Redesigning an antibody Fv against a Pseudovibrio carrier protein

The target is a carrier domain-containing protein from Pseudovibrio: MTYSQAIRSFICDELTTDVSADEIPEDYDLLASGVLDSLALVRLIAWLGETFSLPINEMDLAPEDFLSVKAIDDFILKHEQKAVA

The starting Fv, numbered sequentially along each chain, is: VH: EVQLQESGPSLVKPSQTLSLTCSVTGDSKPSLAVSWIRKFPGNKLEYMGYILPNGKSYYHPSLKSRISITRDTSKNQYYLQLNSVTTEDTATYYCARADMEYWGQGTSVTVSS VL: DIVLTQSPATLSVTPGDSVSLSCRASQSVSDDLHWYQQKSHESPRLLIKYASTLLSGIPSRFSGSGSGTDFTLSINSVETEDFGMYFCQQSKKGLATFGGGTKLEIK

In silico complex, binder last:
Amino acid sequence: MTYSQAIRSFICDELTTDVSADEIPEDYDLLASGVLDSLALVRLIAWLGETFSLPINEMDLAPEDFLSVKAIDDFILKHEQKAVA
Amino acid sequence: EVQLQESGPSLVKPSQTLSLTCSVTGDSKPSLAVSWIRKFPGNKLEYMGYILPNGKSYYHPSLKSRISITRDTSKNQYYLQLNSVTTEDTATYYCARADMEYWGQGTSVTVSS
Amino acid sequence: DIVLTQSPATLSVTPGDSVSLSCRASQSVSDDLHWYQQKSHESPRLLIKYASTLLSGIPSRFSGSGSGTDFTLSINSVETEDFGMYFCQQSKKGLATFGGGTKLEIK
């Protein structure tokens, strides 16, 4: 299972205006490309916390968690596994 | 341990609405995403869609016009509604966690007059 | 749409044989390819995620390889409990899609 469809939709609907969701490769560097600037990253983290009920204030967050759609998906799934266990 | 169980009618007439319930137990975190998958006669699997913890749902394009996936967080239940069914909707229906590590046992649905 | 083609459709073997099941994608899915087992009257069971990562509790006789368009599930020394259906599933684009399956049956 992957949340890549939801992640791409959020990026294209909320963080940028000119990129199609289908056009973002999973490994595309969102930070280096400028899609995620400081404000966009805060909005992404807030969205992740709200959407997936993540305790982001208690988590050890690193920039590498958000480098790409794949990294964000892995981050969500890693937390999901911890929450179940 | 997380457990999922599907329930609903085993027989539905053509043109009616199929309504199924997925009950999730054994988990203290009811906010995890839930997926619906079905298996047709002949062993073809189709991923129907999923619902996120915020209640937003995402659907297979071929089903988009007649599918609804919803939830009741107070009951930890997730619902599949498929409108205007035909015999081609005869399948075993499964719910699963978003990582698809935990599946329900499946419920067999036949669409027949 | 990404189409996954599994071959062979049926594979008849004797316990102890080693086998390879193929999954071919119509376009690259990178390593976003997962393998499931489904025995009669059971729900699907995830075996391998991301082409080659074996899930906890899955016997080490199962392994996966490949990337891009060509993927292989290998079973070293098939046991009687391994007979059933095997499906590949991609998670690269859109909603997940599944292959048509390979039936592993006793000879």

Every structure and every change in binding described here comes from computation, and none has been confirmed by measurement.

The first variant changes VH alanine 33 to tyrosine and VH methionine 100 to isoleucine. After these swaps, predicted affinity is lower. In the starting design, Ala33 of CDR-H1 rests against target Tyr3, and Met100 of CDR-H3 grazes target Met1. The variant cannot be placed reliably on the target. A tyrosine ring may crowd a spot that suits a methyl group, but either swap could be responsible, and the starting design remains the incumbent.

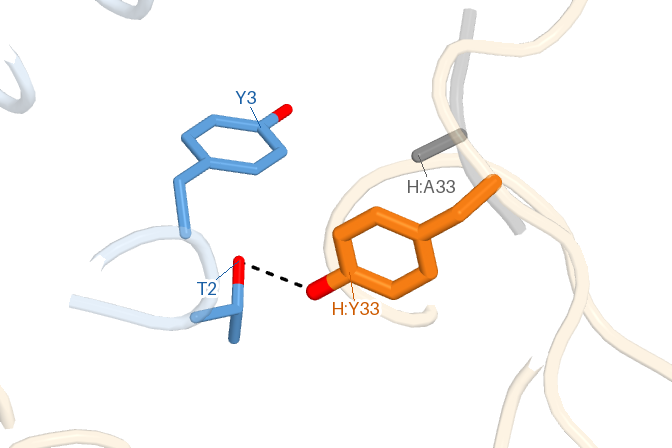
VH alanine 33 to tyrosine beside target Thr2 and Tyr3, with the old side chain gray, the new one orange and target residues blue. In every panel, a dashed line is a polar contact in that particular model; the discussion ignores those that don't recur across predictions.

The next variant changes VH serine 35 to alanine. All told, it is predicted to bind more weakly. Ser35, in CDR-H1, only brushes target Met1, yet without its hydroxyl no dependable complex emerges. So faint a contact does not explain the loss, and the serine stays.

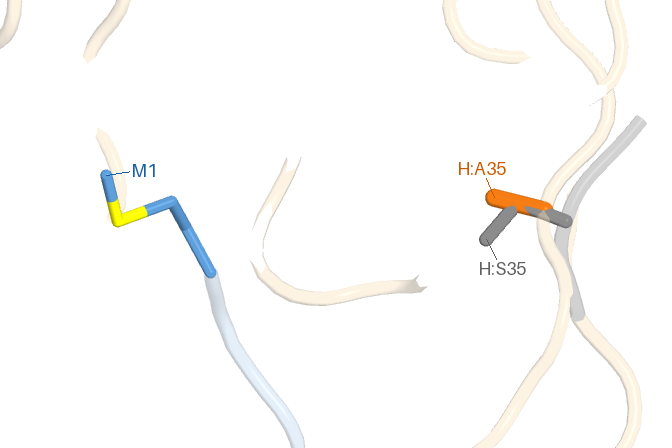
VH serine 35 to alanine, shown with target Met1.

With VL serine 91 to aspartate and VL leucine 95 to tyrosine, both in CDR-L3, the binder is predicted to rank far above the incumbent. Ser91 only skims target Thr2, whereas Asp91 lies against target Met1 and hydrogen bonds to its backbone through both main chain and side chain. A carboxylate is a good acceptor for such bonds. Neither residue at VL position 95 holds a steady contact here.

The pose also shifts. VH Lys29 gains a hydrogen bond to the backbone of target Glu80, while VH Asp99 comes close to that residue's like charge. VH Leu32 leaves Glu80, and VH Tyr47 and Tyr50 leave Met1. A firmer hold on the target's first residue is a plausible source of the gain, though the swaps are not separated. Both pass into the new incumbent.

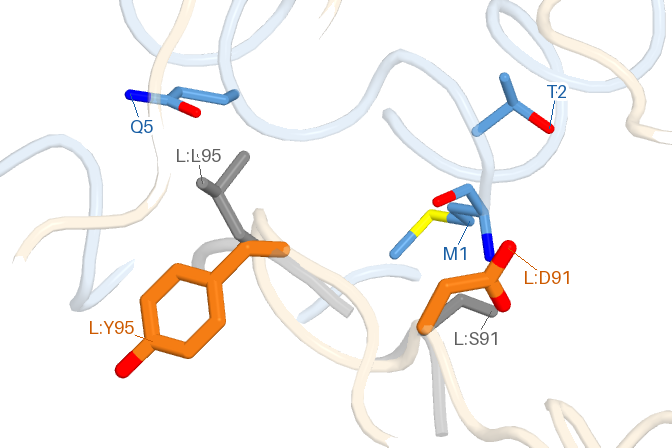
VL serine 91 to aspartate and leucine 95 to tyrosine, with target Met1, Thr2 and Gln5.

After VH tyrosine 50 to tryptophan, predicted affinity is much lower. Tyr50 of CDR-H2 now sits against target Tyr3, and the tryptophan variant finds no convincing way to dock. Tryptophan is still aromatic, but it is larger and lacks the hydroxyl, so the site seems to need more than just a ring. Tyr50 is retained.

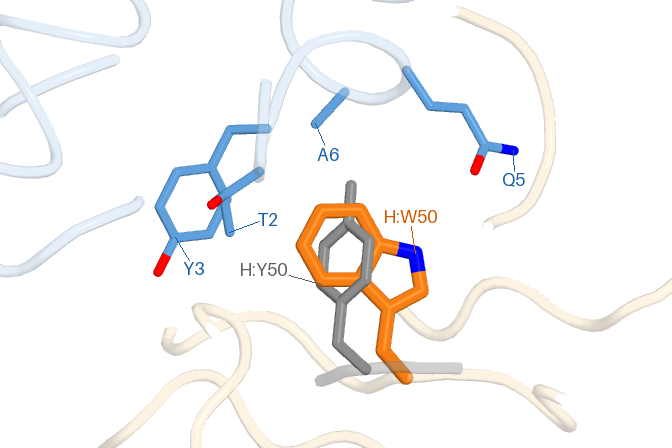
VH tyrosine 50 to tryptophan, with target Thr2, Tyr3, Gln5 and Ala6.

Another variant combines VH tyrosine 50 to valine with VH alanine 98 to leucine. All told, it is expected to bind far more weakly. Tyr50 and Ala98, the latter in CDR-H3, both touch target Tyr3, and the variant's placement is uncertain. Valine may leave a gap where leucine adds crowding, but their effects cannot be told apart. Neither is kept.

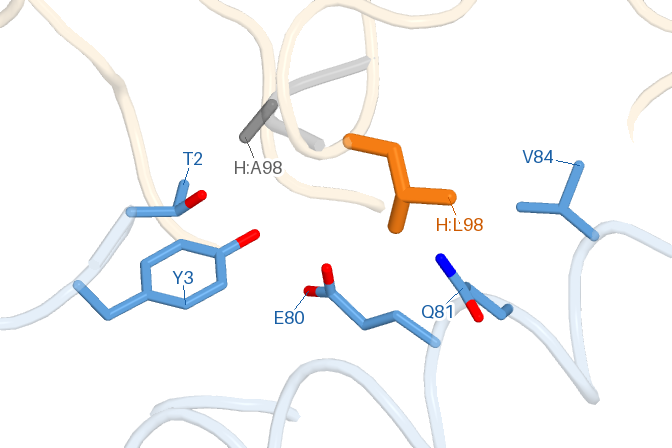
VH alanine 98 to leucine, with target Thr2, Tyr3, Glu80, Gln81 and Val84.

With VH leucine 52 to isoleucine and VL lysine 93 to tyrosine, the binder likely ranks above the incumbent in predicted binding. Leu52 of CDR-H2 meets target Tyr3, Thr51 and Phe52. Ile52 keeps Tyr3 and Thr51 and trades Phe52 for Ala6, although nearby VH Asn54 loses its backbone hydrogen bond to Thr51. In CDR-L3, Lys93 skirts target Ser4 and Asp22, and Tyr93 merely brushes Arg8. Isoleucine branches closer to the backbone and may fit this largely nonpolar patch better, though the gain belongs to the pair. Both swaps join the incumbent.

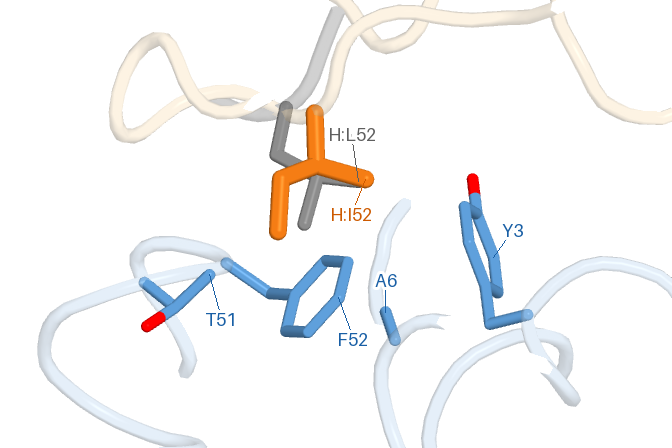
VH leucine 52 to isoleucine, with target Tyr3, Ala6, Thr51 and Phe52.

After VH asparagine 54 to histidine and VL tyrosine 95 to valine, predicted affinity falls sharply. In the incumbent, Asn54 of CDR-H2 leans on target Thr51, and Tyr95 has settled against target Gln5. The variant gives no trustworthy complex. Histidine may be too bulky for the first contact, or valine too short for the second, and both are dropped.

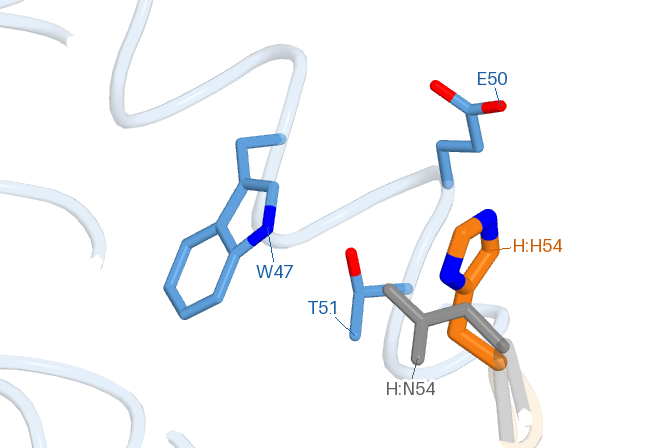
VH asparagine 54 to histidine, with target Trp47, Glu50 and Thr51.

The next variant changes VH arginine 97 to lysine and VL tyrosine 93 to phenylalanine. All told, it is predicted to bind much more weakly. Arg97 of CDR-H3 hydrogen bonds to target Gln81, while Tyr93 only grazes Arg8. Conservative as both swaps look, the variant has no well-defined position on the target. Lysine keeps the charge but lacks arginine's reach and flat array of donors, which makes it the likelier cause, without proving it. The incumbent stands.

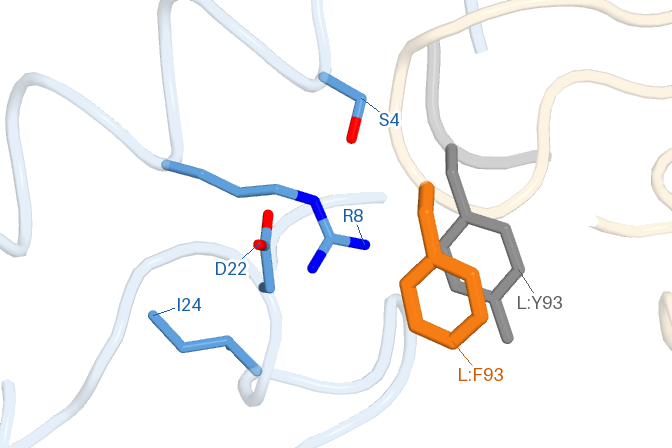
VL tyrosine 93 to phenylalanine, with target Ser4, Arg8, Asp22 and Ile24.

With VH alanine 98 to proline and VL glycine 94 to leucine, the binder is expected to rank below the incumbent. Pro98 still touches target Tyr3. In CDR-L3, the backbone hydrogen bond from Gly94 to target Gln5 gives way to leucine packing against Gln5, Arg8 and Asp22. VH Tyr47 and Asn54 gain hydrogen bonds to target Gln5 and Thr51 respectively, and VH Tyr58 reaches Ser9, but VH Ala33 loses Tyr3. The new contacts apparently do not repay what is lost, and neither swap is adopted.

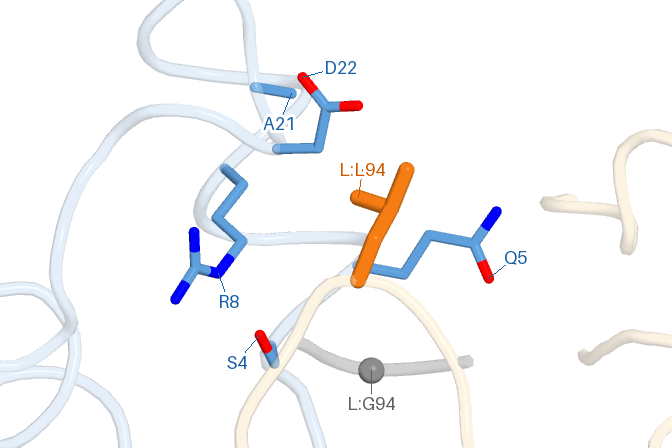
VL glycine 94 to leucine, with the old binder laid onto the new pose and target Gln5, Arg8 and Asp22 among the residues drawn.

After VL lysine 92 to alanine, predicted affinity is about the same. Lys92 of CDR-L3 lies along target Glu26, whereas Ala92 hydrogen bonds through its backbone to Arg8. VH Tyr59 and VL Tyr50 gain hydrogen bonds to the target, but VL Asp91 and Gly94 lose their main-chain bonds, VH Ala98 leaves Tyr3, and VL Asp31 nears the like charge of Glu26. These changes seem to cancel, and the positive charge appears dispensable. With no gain, the incumbent is unchanged.

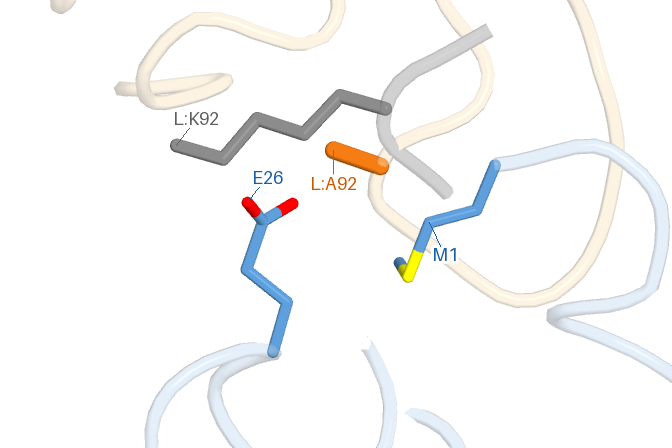
VL lysine 92 to alanine, with target Met1 and Glu26.

A further variant pairs VL aspartate 32 to tyrosine with VL tyrosine 50 to leucine. All told, it is predicted to bind about as well as the incumbent. Asp32 of CDR-L1 forms a salt bridge with target Lys70 and a hydrogen bond to the Met1 backbone, but sits near the like-charged Glu26. Tyr32 replaces both attraction and repulsion with packing against Met1 and Lys70, perhaps an even trade. In CDR-L2, Leu50 gives up only glancing contacts with target Met1, Lys70, Asp73 and Leu77. Neither swap is carried forward.

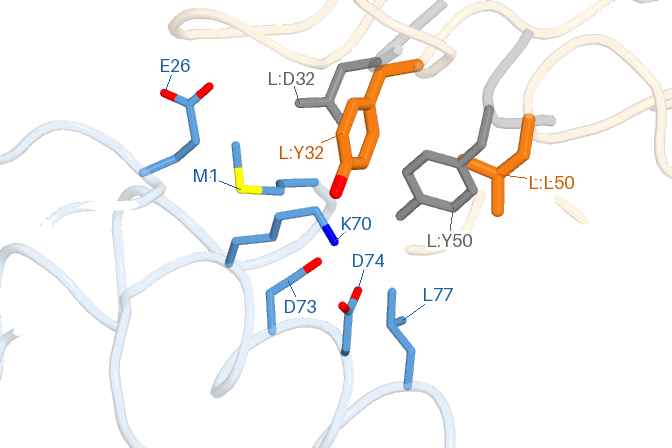
VL aspartate 32 to tyrosine and tyrosine 50 to leucine, with target Met1, Glu26, Lys70, Asp73, Asp74 and Leu77.

With VL tyrosine 93 to glutamine, the binder likely ranks alongside the incumbent in predicted binding. The faint contact with target Arg8 disappears, and glutamine makes no lasting one of its own. This tolerance suggests that the earlier results involving VL position 93 owe more to the accompanying swaps at VH positions 52 and 97. Tyr93 stays.

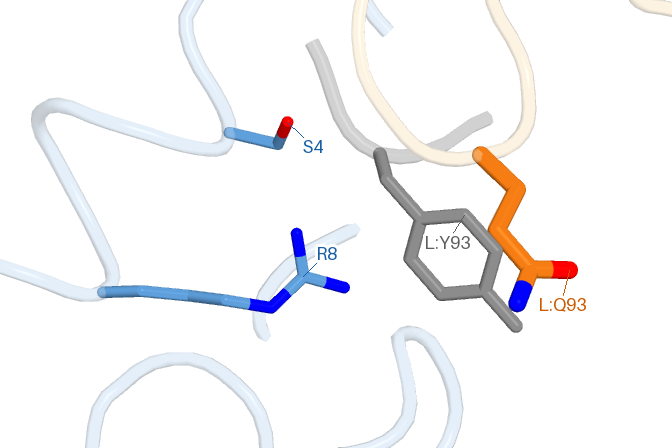
VL tyrosine 93 to glutamine, with target Ser4 and Arg8.

After VH arginine 97 to glycine and VL tyrosine 50 to leucine, predicted affinity is far lower. The hydrogen bond from Arg97 to target Gln81 is gone, and neither new residue engages the target steadily. VL Gly94 also loses its bond to Gln5, while VH Tyr58 gains contact with Ser9. Since Leu50 was tolerated alongside VL Tyr32, suspicion again falls on losing the arginine, which may also support the shape of CDR-H3. Both swaps are discarded.

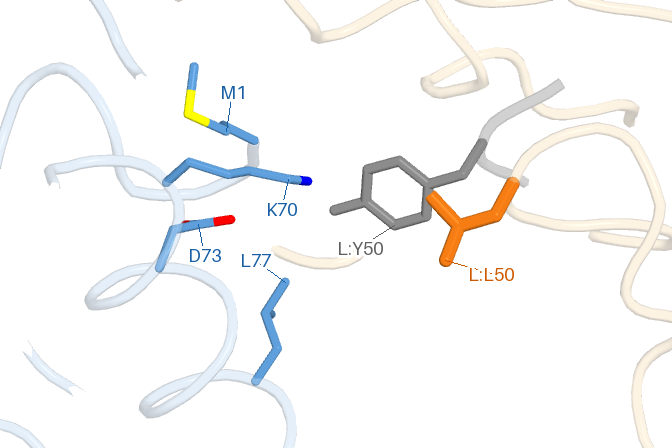
VL tyrosine 50 to leucine, with target Met1, Lys70, Asp73 and Leu77.

The next variant changes VL lysine 92 to tyrosine. All told, it is predicted to bind more strongly. Both side chains lie against target Glu26, so the partner is unchanged. A broad, rigid ring may cover the glutamate better than a flexible lysine does, which would also fit the lack of gain from alanine. This variant becomes the incumbent.

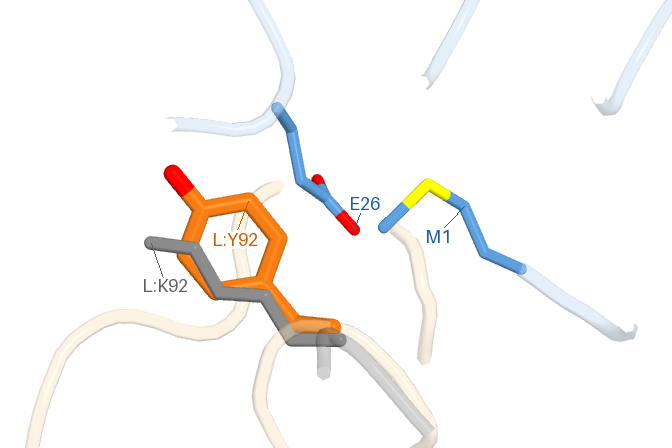
VL lysine 92 to tyrosine, with target Met1 and Glu26.

With VH isoleucine 52 to leucine and VH alanine 98 to valine, the binder is expected to rank below the incumbent. Ile52 by now touches target Tyr3, Ala6, Thr51 and Phe52, and leucine loses Ala6. Val98 adds Thr2 to its contact with Tyr3, but the pose shifts. VH Asn54, Tyr58 and Tyr59 gain contacts, while VH Ala33 and Tyr50 come off Tyr3 and VH Lys29 loses a hydrogen bond to the backbone of target Phe52. A looser grip on Tyr3 may be the cost, and the incumbent is retained.

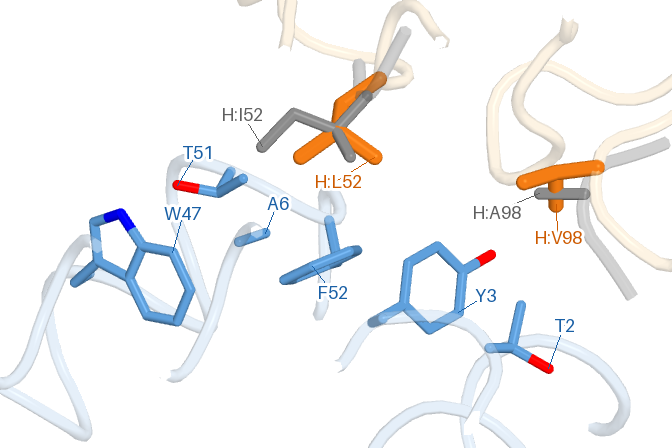
VH isoleucine 52 to leucine and alanine 98 to valine, with target Thr2, Tyr3, Ala6, Trp47, Thr51 and Phe52.

After VH alanine 33 to glycine and VL glycine 94 to alanine, predicted affinity is much lower. Gly33 has no methyl group to set against target Tyr3. Ala94 loses the backbone bond to Gln5 and only skims Arg8, Ala21 and Asp22. The binder moves, and VH Tyr50 leaves Tyr3, VH Tyr58 slides from Gln5 to Ser9, and VH Lys29 releases Phe52. VH Leu32 reaches Tyr3 and VL Asp31 forms a salt bridge with Lys70, but these seem not to compensate. Either swap could drive the shift, and neither is kept.

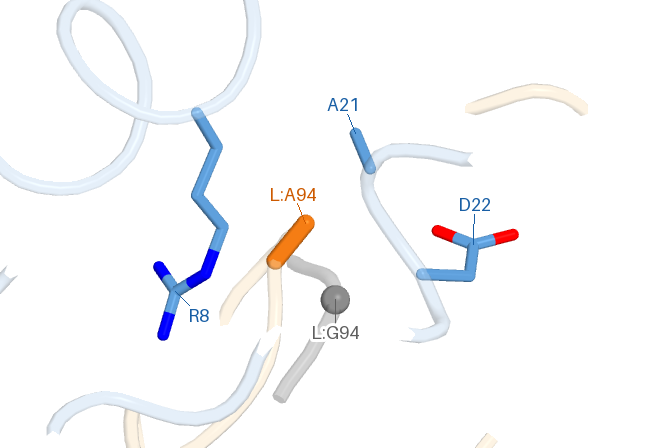
VL glycine 94 to alanine, with the old binder laid onto the new pose and target Arg8, Ala21 and Asp22 drawn.

Another variant changes only VH alanine 98 to valine. All told, it is predicted to bind more weakly. Val98 again touches target Thr2 as well as Tyr3, but VH Tyr50 loses its packing against Tyr3 and its hydrogen bond to Gln5, and VH Lys29 loses its bond to Phe52. Valine alone thus suffices for a loss, probably because extra bulk displaces neighboring contacts. That reading also fits the variants carrying leucine or proline here, and Ala98 stays.

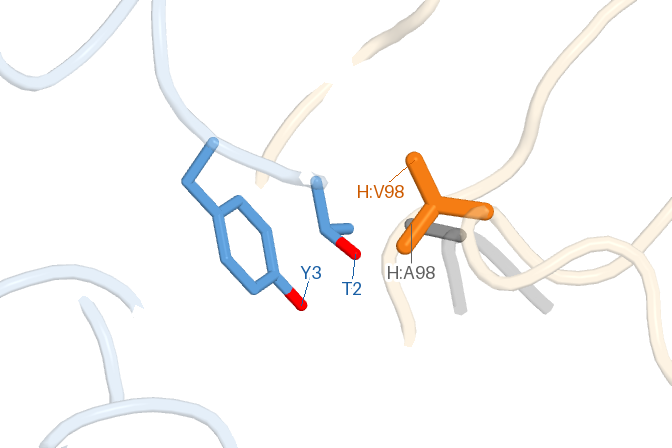
VH alanine 98 to valine, with target Thr2 and Tyr3.

The best design overall carries VH Ile52 and VL Asp91, Tyr92, Tyr93 and Tyr95. It is predicted to bind far better than the starting Fv, with a confidently modelled interface, and its sequence is: VH: EVQLQESGPSLVKPSQTLSLTCSVTGDSKPSLAVSWIRKFPGNKLEYMGYIIPNGKSYYHPSLKSRISITRDTSKNQYYLQLNSVTTEDTATYYCARADMEYWGQGTSVTVSS VL: DIVLTQSPATLSVTPGDSVSLSCRASQSVSDDLHWYQQKSHESPRLLIKYASTLLSGIPSRFSGSGSGTDFTLSINSVETEDFGMYFCQQDYYGYATFGGGTKLEIK

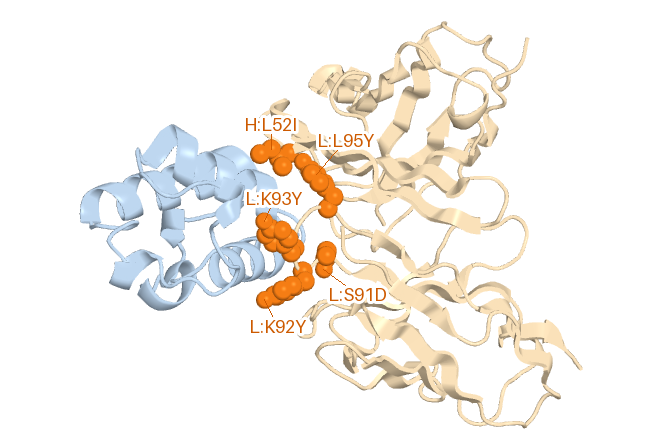
The final complex, with the target pale blue, the binder pale orange and side chains that differ from the start as orange spheres.

The predictions favor a binder that closely fits the target's N-terminal loop and the start of the following helix. Around target Tyr3, they favor small alanines at VH 33 and 98, a tyrosine at VH 50 that also hydrogen bonds to target Gln5 and Ala6, and an isoleucine at VH 52 that reaches across to Thr51 and Phe52. VH Lys29, Pro53, Asn54 and Tyr58 border this patch. In CDR-L3, the favored set is an aspartate at VL 91 for the Met1 backbone, a tyrosine at 92 against Glu26, and Gly94 and Tyr95 at Gln5. VL positions 32, 50 and 93 appear more forgiving.

The same predictions argue against adding bulk at VH 98, replacing VH Tyr50 or removing the hydroxyl of VH Ser35. On the weaker evidence of paired swaps, they also discourage changing VH Ala33, VH Arg97 or VL Gly94. New contacts tend to bring no predicted benefit when they cost the binder its hold on target Tyr3 and Gln5.